Substitutions in a nanobody directed against a Parashewanella DUF3077 protein

The target was a DUF3077 domain-containing protein from Parashewanella: MPSYAFDLSKNQHVAVRRLMAEVYTKFTLAIRQQHFTCAHKYSGMASALVRVCLVVLNDYELYLMCELLADVLQAQMEYHQYLKAA

The starting nanobody, numbered sequentially along its chain, was: QVQLQESGGGLVQAGGSLRLSCAASERISSNNVSGWYRQAPGKEREFVATILSRGGTNYADSVKGRFTISRDNAKNTVYLQMNSLKPEDTAVYYCAAAVLIGGTIYSYWGQGTQVTVSS

Predicted starting complex, target first:
């Protein structure tokens, strides 16, 4: 099967892509500014999007993609907490 | 391009077990989420299980306790162990992955493998 990033012909995919980009951008800015409480909040927002895609939209491609976003942001939070503790 | 290939499907008696494998044609980035989905005749595709890059797992309520997803990164392979199979588990099973490459998220889907559970 061919691989796709997002299906831009689907309104829900366009909307979720925009939300994911906003969350990622704000998370990245918070990390750069060392505002780790804010970064944690945006990581939590990614986790909420996962639940919306699965439970509300019942869209398993968006769910899979949002799970990746949430997982990546959580990994970055753990890395920065590890460096802080070291 | 990454290609996913399922194997391990077949015909099995109710109560039996099967293990599905999903091999990737090349190494997938460590930042990936992989999963299994299924589609029975006349029904929409439904979620079965996912495994996160850090090893966390999620399952559909209908398979919790019976199915186990796992990953072997050295073999670029994801597995679905299906125990206590029921006729309602009959479906084509698809593996899928989302991968972050160069700041972009891509999804890949396998071609599917048939699982048939006879009563």
């Amino acid at each position: 099967m061919p691989s796709y990033a997002f299906d831009l012909s689907k309104n829900q995919h366009v909307a979720v892509r925009r939300l994911m980009a906003e969350v990622y951008t704000k998370f990245t800015l918070a990390i750069r500014q060392q505002h780790f409480t804010c970064a944690h909040k945006y990581s939590g927002m990614a986790s909420a999007l996962v639940r919306v895609c699965l439970v509300v939209l019942n869209d398993y491609e968006l769910y899979l993609m949002c799970e990746l976003l949430a997982d990546v942001l959580q990994a970055q939070m753990e890395y920065h907490q590890y460096l802080k503790a070291a | 391009q990454v290609q996913l290939q399922e194997s391990g499907g077949g015909l099995v008696q109710a109560g039996g077990s099967l293990r599905l494998s999903c091999a990737a044609s090349e190494r997938i980035s460590s930042n990936n989420v992989s999963g299994w989905y299924r589609q029975a005749p006349g029904k929409e595709r439904e979620f079965v299980a996912t495994i996160l890059s850090r090893g966390g797992t999620n399952y559909a309520d209908s398979v919790k306790g019976r199915f186990t997803i796992s990953r072997d990164n050295a073999k670029n392979t994801v597995y679905l162990q299906m125990n206590s199979l029921k006729p309602e588990d009959t479906a084509v099973y698809y593996c899928a992955a989302a991968v972050l490459i160069g700041g972009t998220i891509y999804s890949y889907w396998g071609q599917g493998t048939q699982v048939t559970v006879s009563s």

All structures and binding outcomes described here were computed predictions rather than measurements.

(1) V33L lengthened a CDR1 side chain that lay against target L64, E67 and L68. Predicted affinity was raised relative to the starting design, and the variant became the current lead. L33 kept both leucine contacts and left E67. The pose shifted, bringing binder F47 onto target L64 and binder L52 onto target L68, while binder T50 lost its hydrogen bond to target E67. The longer side chain may have seated the nanobody better on this helix's nonpolar face.

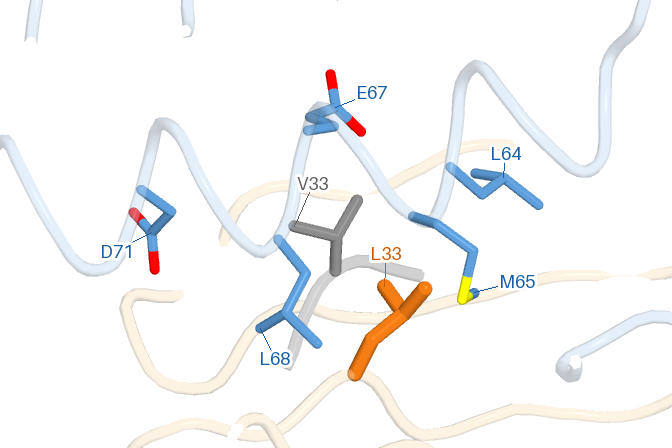
V33L near target L64, E67 and L68, with the old side chain gray, the new one orange and target residues blue. These views use one predicted model apiece and draw its polar contacts as dashes; only those that persist from model to model count as bonds in the text.

(2) T50W/N58I altered two CDR2 residues: T50 touched target L64, and N58 hydrogen-bonded to target Y63 and E67. Predicted binding was worse than that of the current lead. W50 still met L64, while I58 touched Y63 and E67 without hydrogen bonding. Tryptophan may have been too bulky here, although the two effects were not separated.

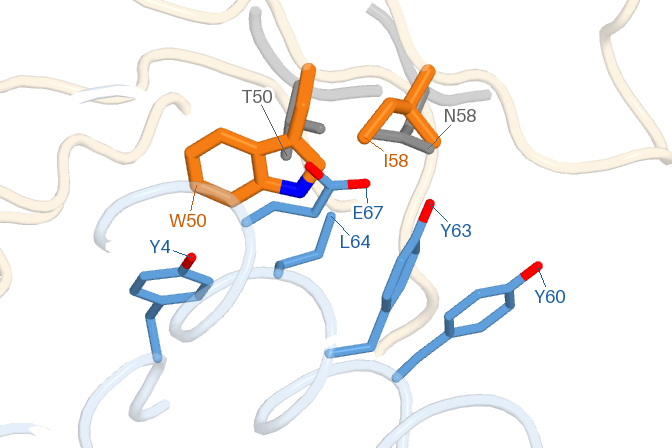
T50W/N58I with target Y60, Y63, L64 and E67.

(3) A98H/G102D changed CDR3, where A98 contacted target M65 and G102 grazed target Y24. The variant was predicted to be strongly affinity-enhancing, and both substitutions were carried forward. Each new residue kept its predecessor's partner, and binder I105 gained contact with target A5. Histidine may have filled the space beside M65 more completely, but the contacts did not explain so large a gain.

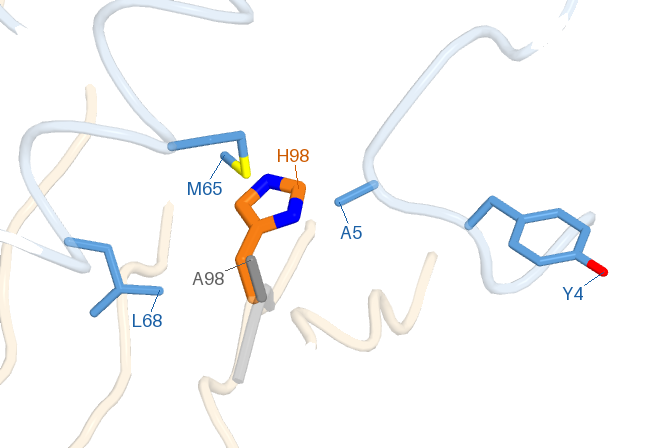
A98H with target Y4, A5, M65 and L68.

(4) N32I/N58F replaced a CDR1 asparagine that skimmed target L68 and the CDR2 asparagine bonded to target Y63 and E67. The pair appeared detrimental to modelled binding. I32 remained peripheral, F58 lay against target Y63, L64 and E67, and binder T50 lost contact with L64. The ring may have crowded this patch, though a cost from I32 could not be excluded.

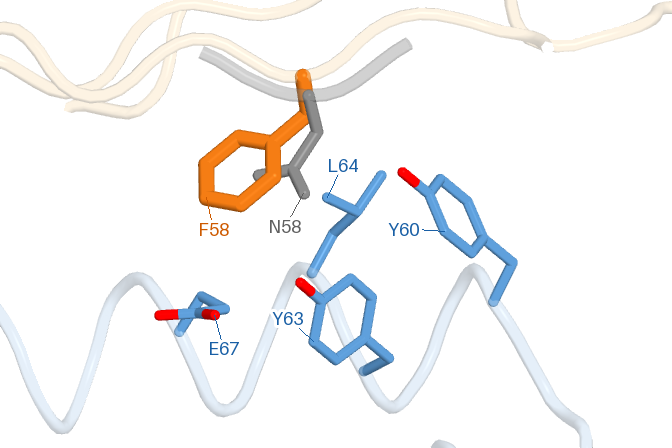
N58F with target Y60, Y63, L64 and E67.

(5) In G103W/T104E, the original CDR3 residues were little engaged: G103 brushed target A21 and Y24, and T104 had no stable partner. Computed affinity was raised, making this variant the current lead. W103 rested on A21 and Y24, while E104 touched target Y4 and formed a salt bridge with target R17. Binder Q1 and Y106 also gained contacts with target M1 and Y4, respectively. Added nonpolar surface and a complementary charge probably extended the interface.

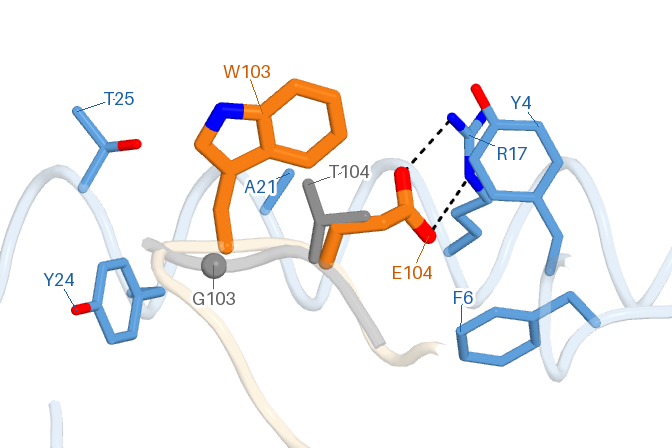
G103W/T104E with target Y4, R17, A21 and Y24.

(6) D102G restored glycine at a CDR3 position that only grazed target Y24. Predicted binding was on par with that of the current lead, which was retained. G102 was equally marginal, and binder W103 gained contact with target R17. The aspartate thus seemed dispensable, pointing to A98H as the source of the gain in variant 3.

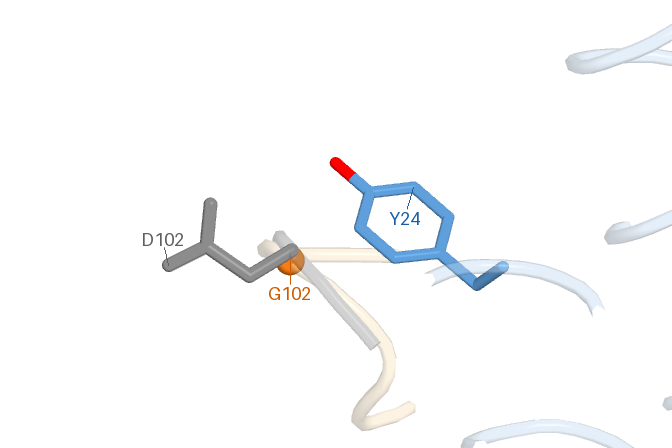
D102G beside target Y24.

(7) N58R/I105W replaced the CDR2 partner of target Y63 and E67, together with a CDR3 isoleucine nestled among target A5, F6, M20, M65 and L68. The variant was predicted to be strongly affinity-lowering. R58 formed a salt bridge with E67 but lost Y63. W105 kept the backbone hydrogen bond to A5, yet exchanged packing against A5 and L68 for target Y24 and L69, and binder W103 left target A21. The indole was plausibly too large for this pocket, although R58 may have contributed.

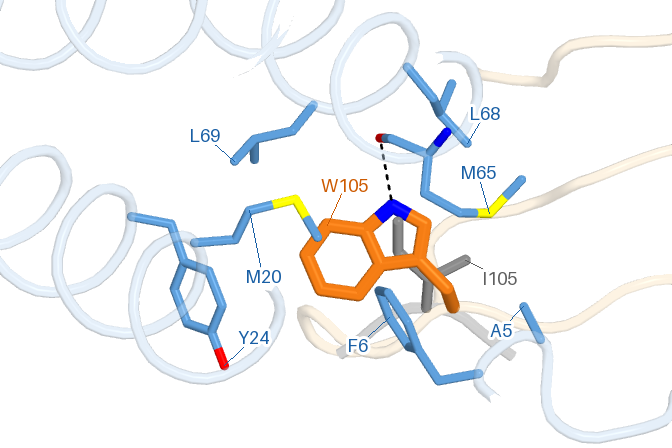
I105W among target A5, F6, M20, Y24, M65, L68 and L69.

(8) L100Y/Y106R changed two CDR3 residues: L100 contacted target Y24, L68, L69 and V72, and Y106 lay on target Y4. The substitutions appeared detrimental to predicted binding. Y100 reached target M20 but lost V72, and R106 found no lasting partner. A new salt bridge between binder R45 and target E61 apparently could not offset the disturbed packing.

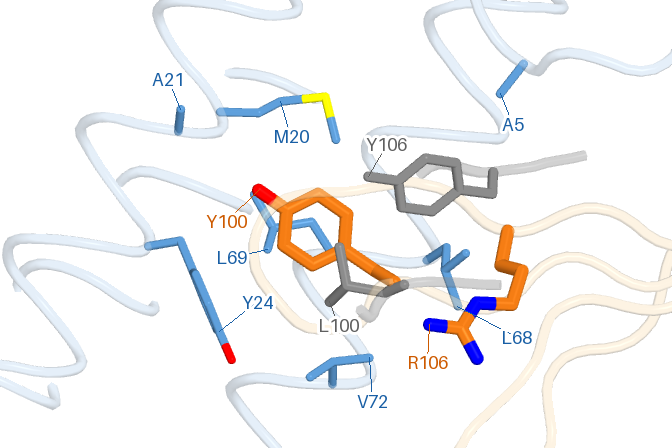
L100Y/Y106R with target M20, Y24, L68, L69 and V72.

(9) H98I/L100Y combined the same leucine replacement with removal of the CDR3 histidine that touched target M65. Relative to the current lead, predicted affinity was greatly lowered. I98 met target L68 instead of M65, while binder Y100 and I105 both lost L68. Both variants bearing Y100 had fared poorly, suggesting that leucine fitted better between the target helices, although neither tested it alone.

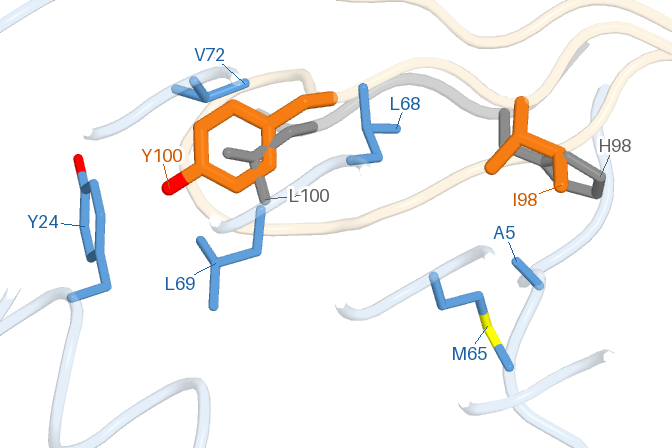
H98I/L100Y with target Y24, M65, L68, L69 and V72.

(10) N58I/D102W replaced the CDR2 amide bonded to target Y63 and E67 and the CDR3 aspartate at the edge of target Y24. Modelled binding was on par with that of the current lead, and neither substitution was kept. I58 lay against Y63 and E67, W102 settled on Y24, and binder S53 gained a hydrogen bond to target D71. The N58 hydrogen bonds therefore seemed replaceable, making T50W the likelier liability in variant 2, unless W102 masked a loss here.

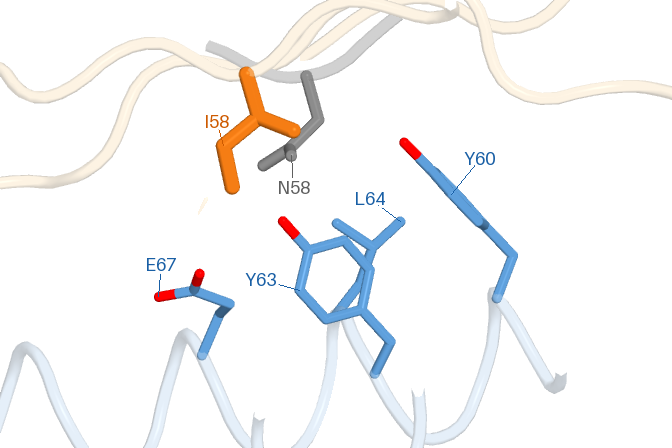
N58I with target Y60, Y63, L64 and E67.

(11) L100I/S107F altered the CDR3 leucine touching target Y24, L68, L69 and V72, and a serine in the same loop whose backbone paired with that of target S3. The variant was computed to be strongly affinity-lowering. F107 preserved the backbone bond and added contact with target A5, whereas I100 lost Y24 and V72, and binder I105 lost L68. Branching nearer the backbone may have restricted the reach of residue 100, though F107 could have shared responsibility.

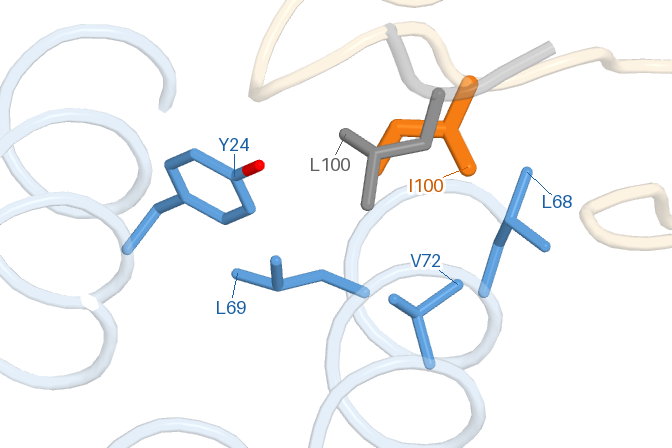
L100I with target Y24, L68, L69 and V72.

(12) W103G/E104S exchanged the CDR3 residues that contacted target A21 and Y24, and target Y4 and R17, respectively. The change appeared detrimental to predicted binding. G103 only skimmed the helix, and S104 had no stable partner, so the R17 salt bridge disappeared. This mirrored variant 5 and supported the value of the pair without showing which member mattered more.

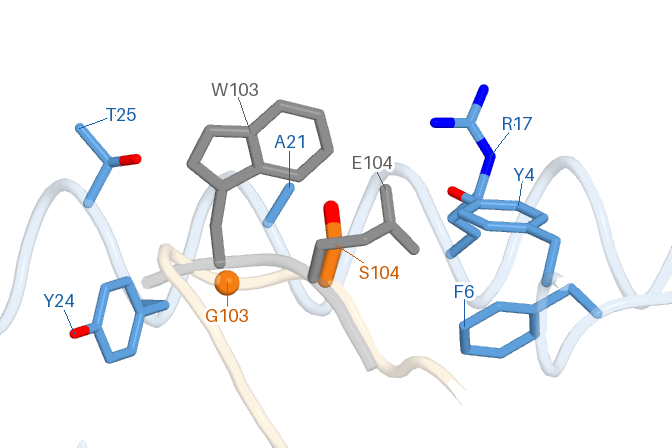
W103G/E104S with target Y4, R17, A21 and Y24.

(13) S107Y enlarged the CDR3 serine whose backbone bonded to target S3. Predicted affinity was neither appreciably raised nor lowered, and the current lead stood. Y107 retained that bond and spread over target S3, Y4 and A5, while binder I105 lost target L68. A backbone interaction would be expected to tolerate different side chains, and acceptance of a ring here implicated L100I in variant 11.

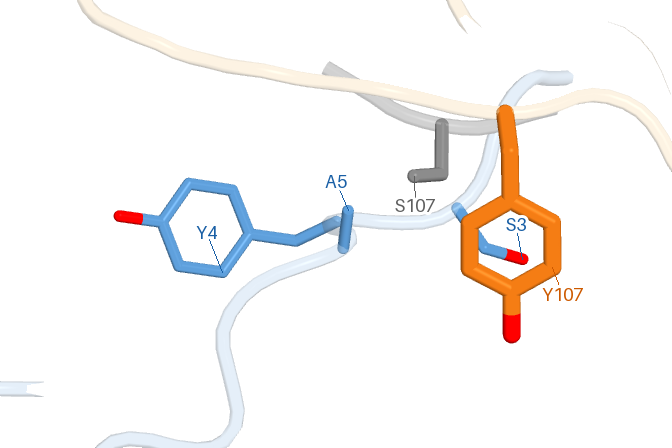
S107Y with target S3, Y4 and A5.

(14) D102G/I105F changed the CDR3 aspartate near target Y24 and the isoleucine enclosed by target A5, F6, M20, M65 and L68. Computed binding was worse than that of the current lead. G102 stayed marginal, and F105 kept its backbone bond to A5 but no longer packed against it. Because D102G alone had been neutral, I105F was the probable cause, consistent with a pocket poorly shaped for aromatic rings.

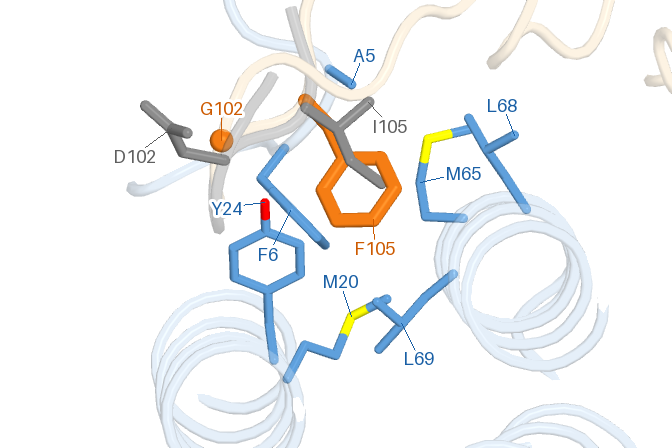
D102G/I105F with target A5, F6, M20, Y24, M65 and L68.

(15) D102V/Y108L replaced the same aspartate beside target Y24 and the CDR3 tyrosine resting on target P2. The variant was predicted to be affinity-lowering. Neither new residue held a stable contact, binder Q1 left target M1, and binder R54 lost some of its interactions with target D71. Aromatic rings often stack well against proline, an arrangement that leucine probably could not reproduce.

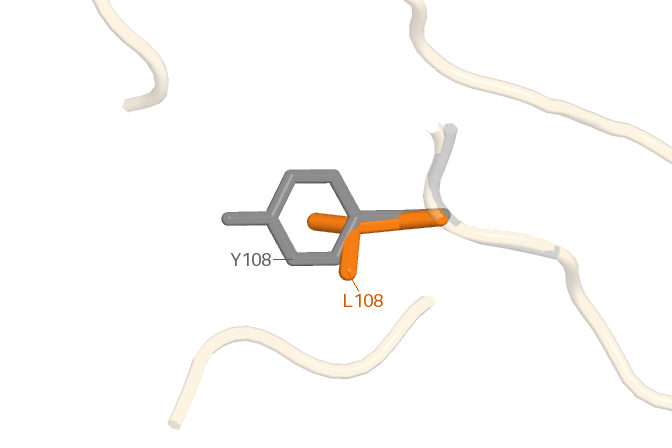
Y108L, with the old binder laid onto the new pose and no target residue close enough to be drawn.

(16) R54H/H98V replaced the CDR2 arginine that formed salt bridges with target D71 and E78, and the CDR3 histidine against target M65. The pair appeared highly detrimental to predicted binding. The nanobody could not be placed reliably, so no new contacts could be assigned. Histidine, shorter and mostly uncharged, was unlikely to bridge both carboxylates, but the loss of H98 may have mattered as much.

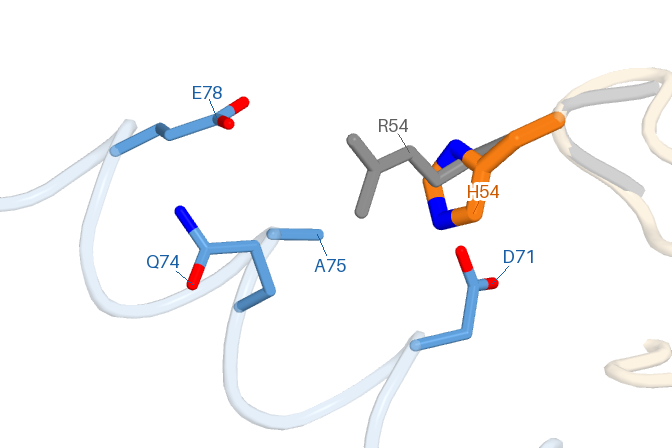
R54H with target D71, Q74, A75 and E78, the variant laid onto the earlier design's pose.

(17) Y108L alone exchanged the CDR3 tyrosine that contacted target P2. Relative to the current lead, predicted affinity was greatly lowered. L108 had no lasting partner and the pose shifted, separating binder F47 and T50 from target L64 and binder L52 from target L68. The tyrosine therefore seemed to help orient the whole nanobody. The contacts did not explain why the penalty had been smaller alongside D102V.

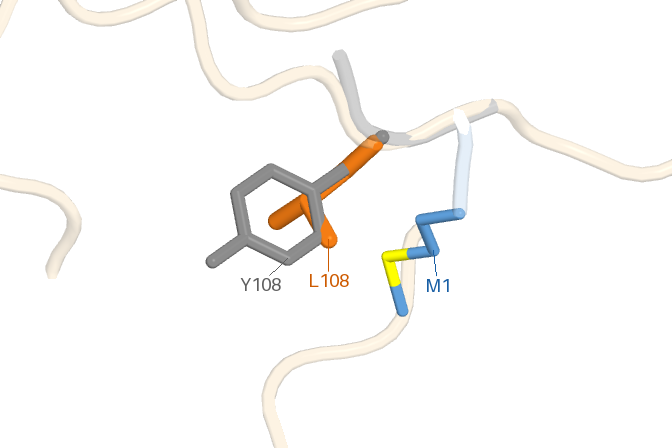
Y108L near target M1, with the old binder laid onto the new pose.

The best design overall was variant 5, which carried V33L/A98H/G102D/G103W/T104E. It had a confidently modelled interface and was predicted to bind far better than the starting nanobody.

Its sequence was: QVQLQESGGGLVQAGGSLRLSCAASERISSNNLSGWYRQAPGKEREFVATILSRGGTNYADSVKGRFTISRDNAKNTVYLQMNSLKPEDTAVYYCAAHVLIDWEIYSYWGQGTQVTVSS

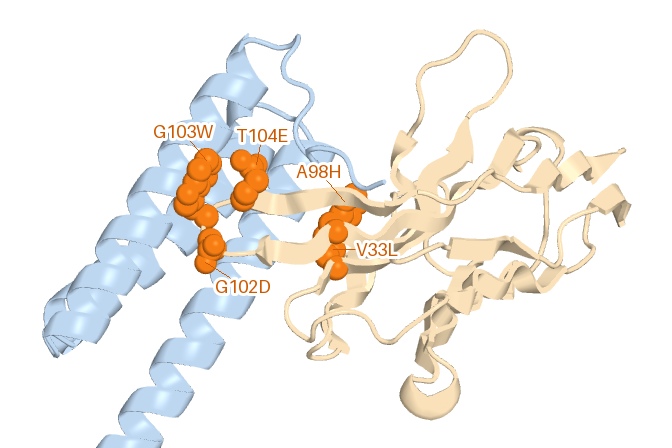
The final complex, with the target pale blue, the binder pale orange and side chains differing from the start as orange spheres.

Taken together, the predictions favored a binder that covered the target's nonpolar helical surface from L64 to V72 with closely fitting side chains: leucine at binder positions 33 and 100, isoleucine at 105 and histidine at 98. Around this core, they favored binder W103 and E104 as an aromatic and acidic pair facing target Y24 and R17, and binder Y108 against target P2. The preferred model also paired the backbone of binder residues 105 and 107 with the target's N-terminal segment and placed binder R54 opposite target D71 and E78, although that arginine was never changed alone.

Binder positions 102 and 107 tolerated some variation, as did 58 in one combination, without predicted gain. The predictions disfavored leucine at 108 and aromatic residues at 105. On the weaker evidence of paired substitutions, they also disfavored tyrosine or isoleucine at 100, β-branched residues at 98 and tryptophan at 50. Large rings were thus better accommodated at the edge of the modelled interface than within its already packed core.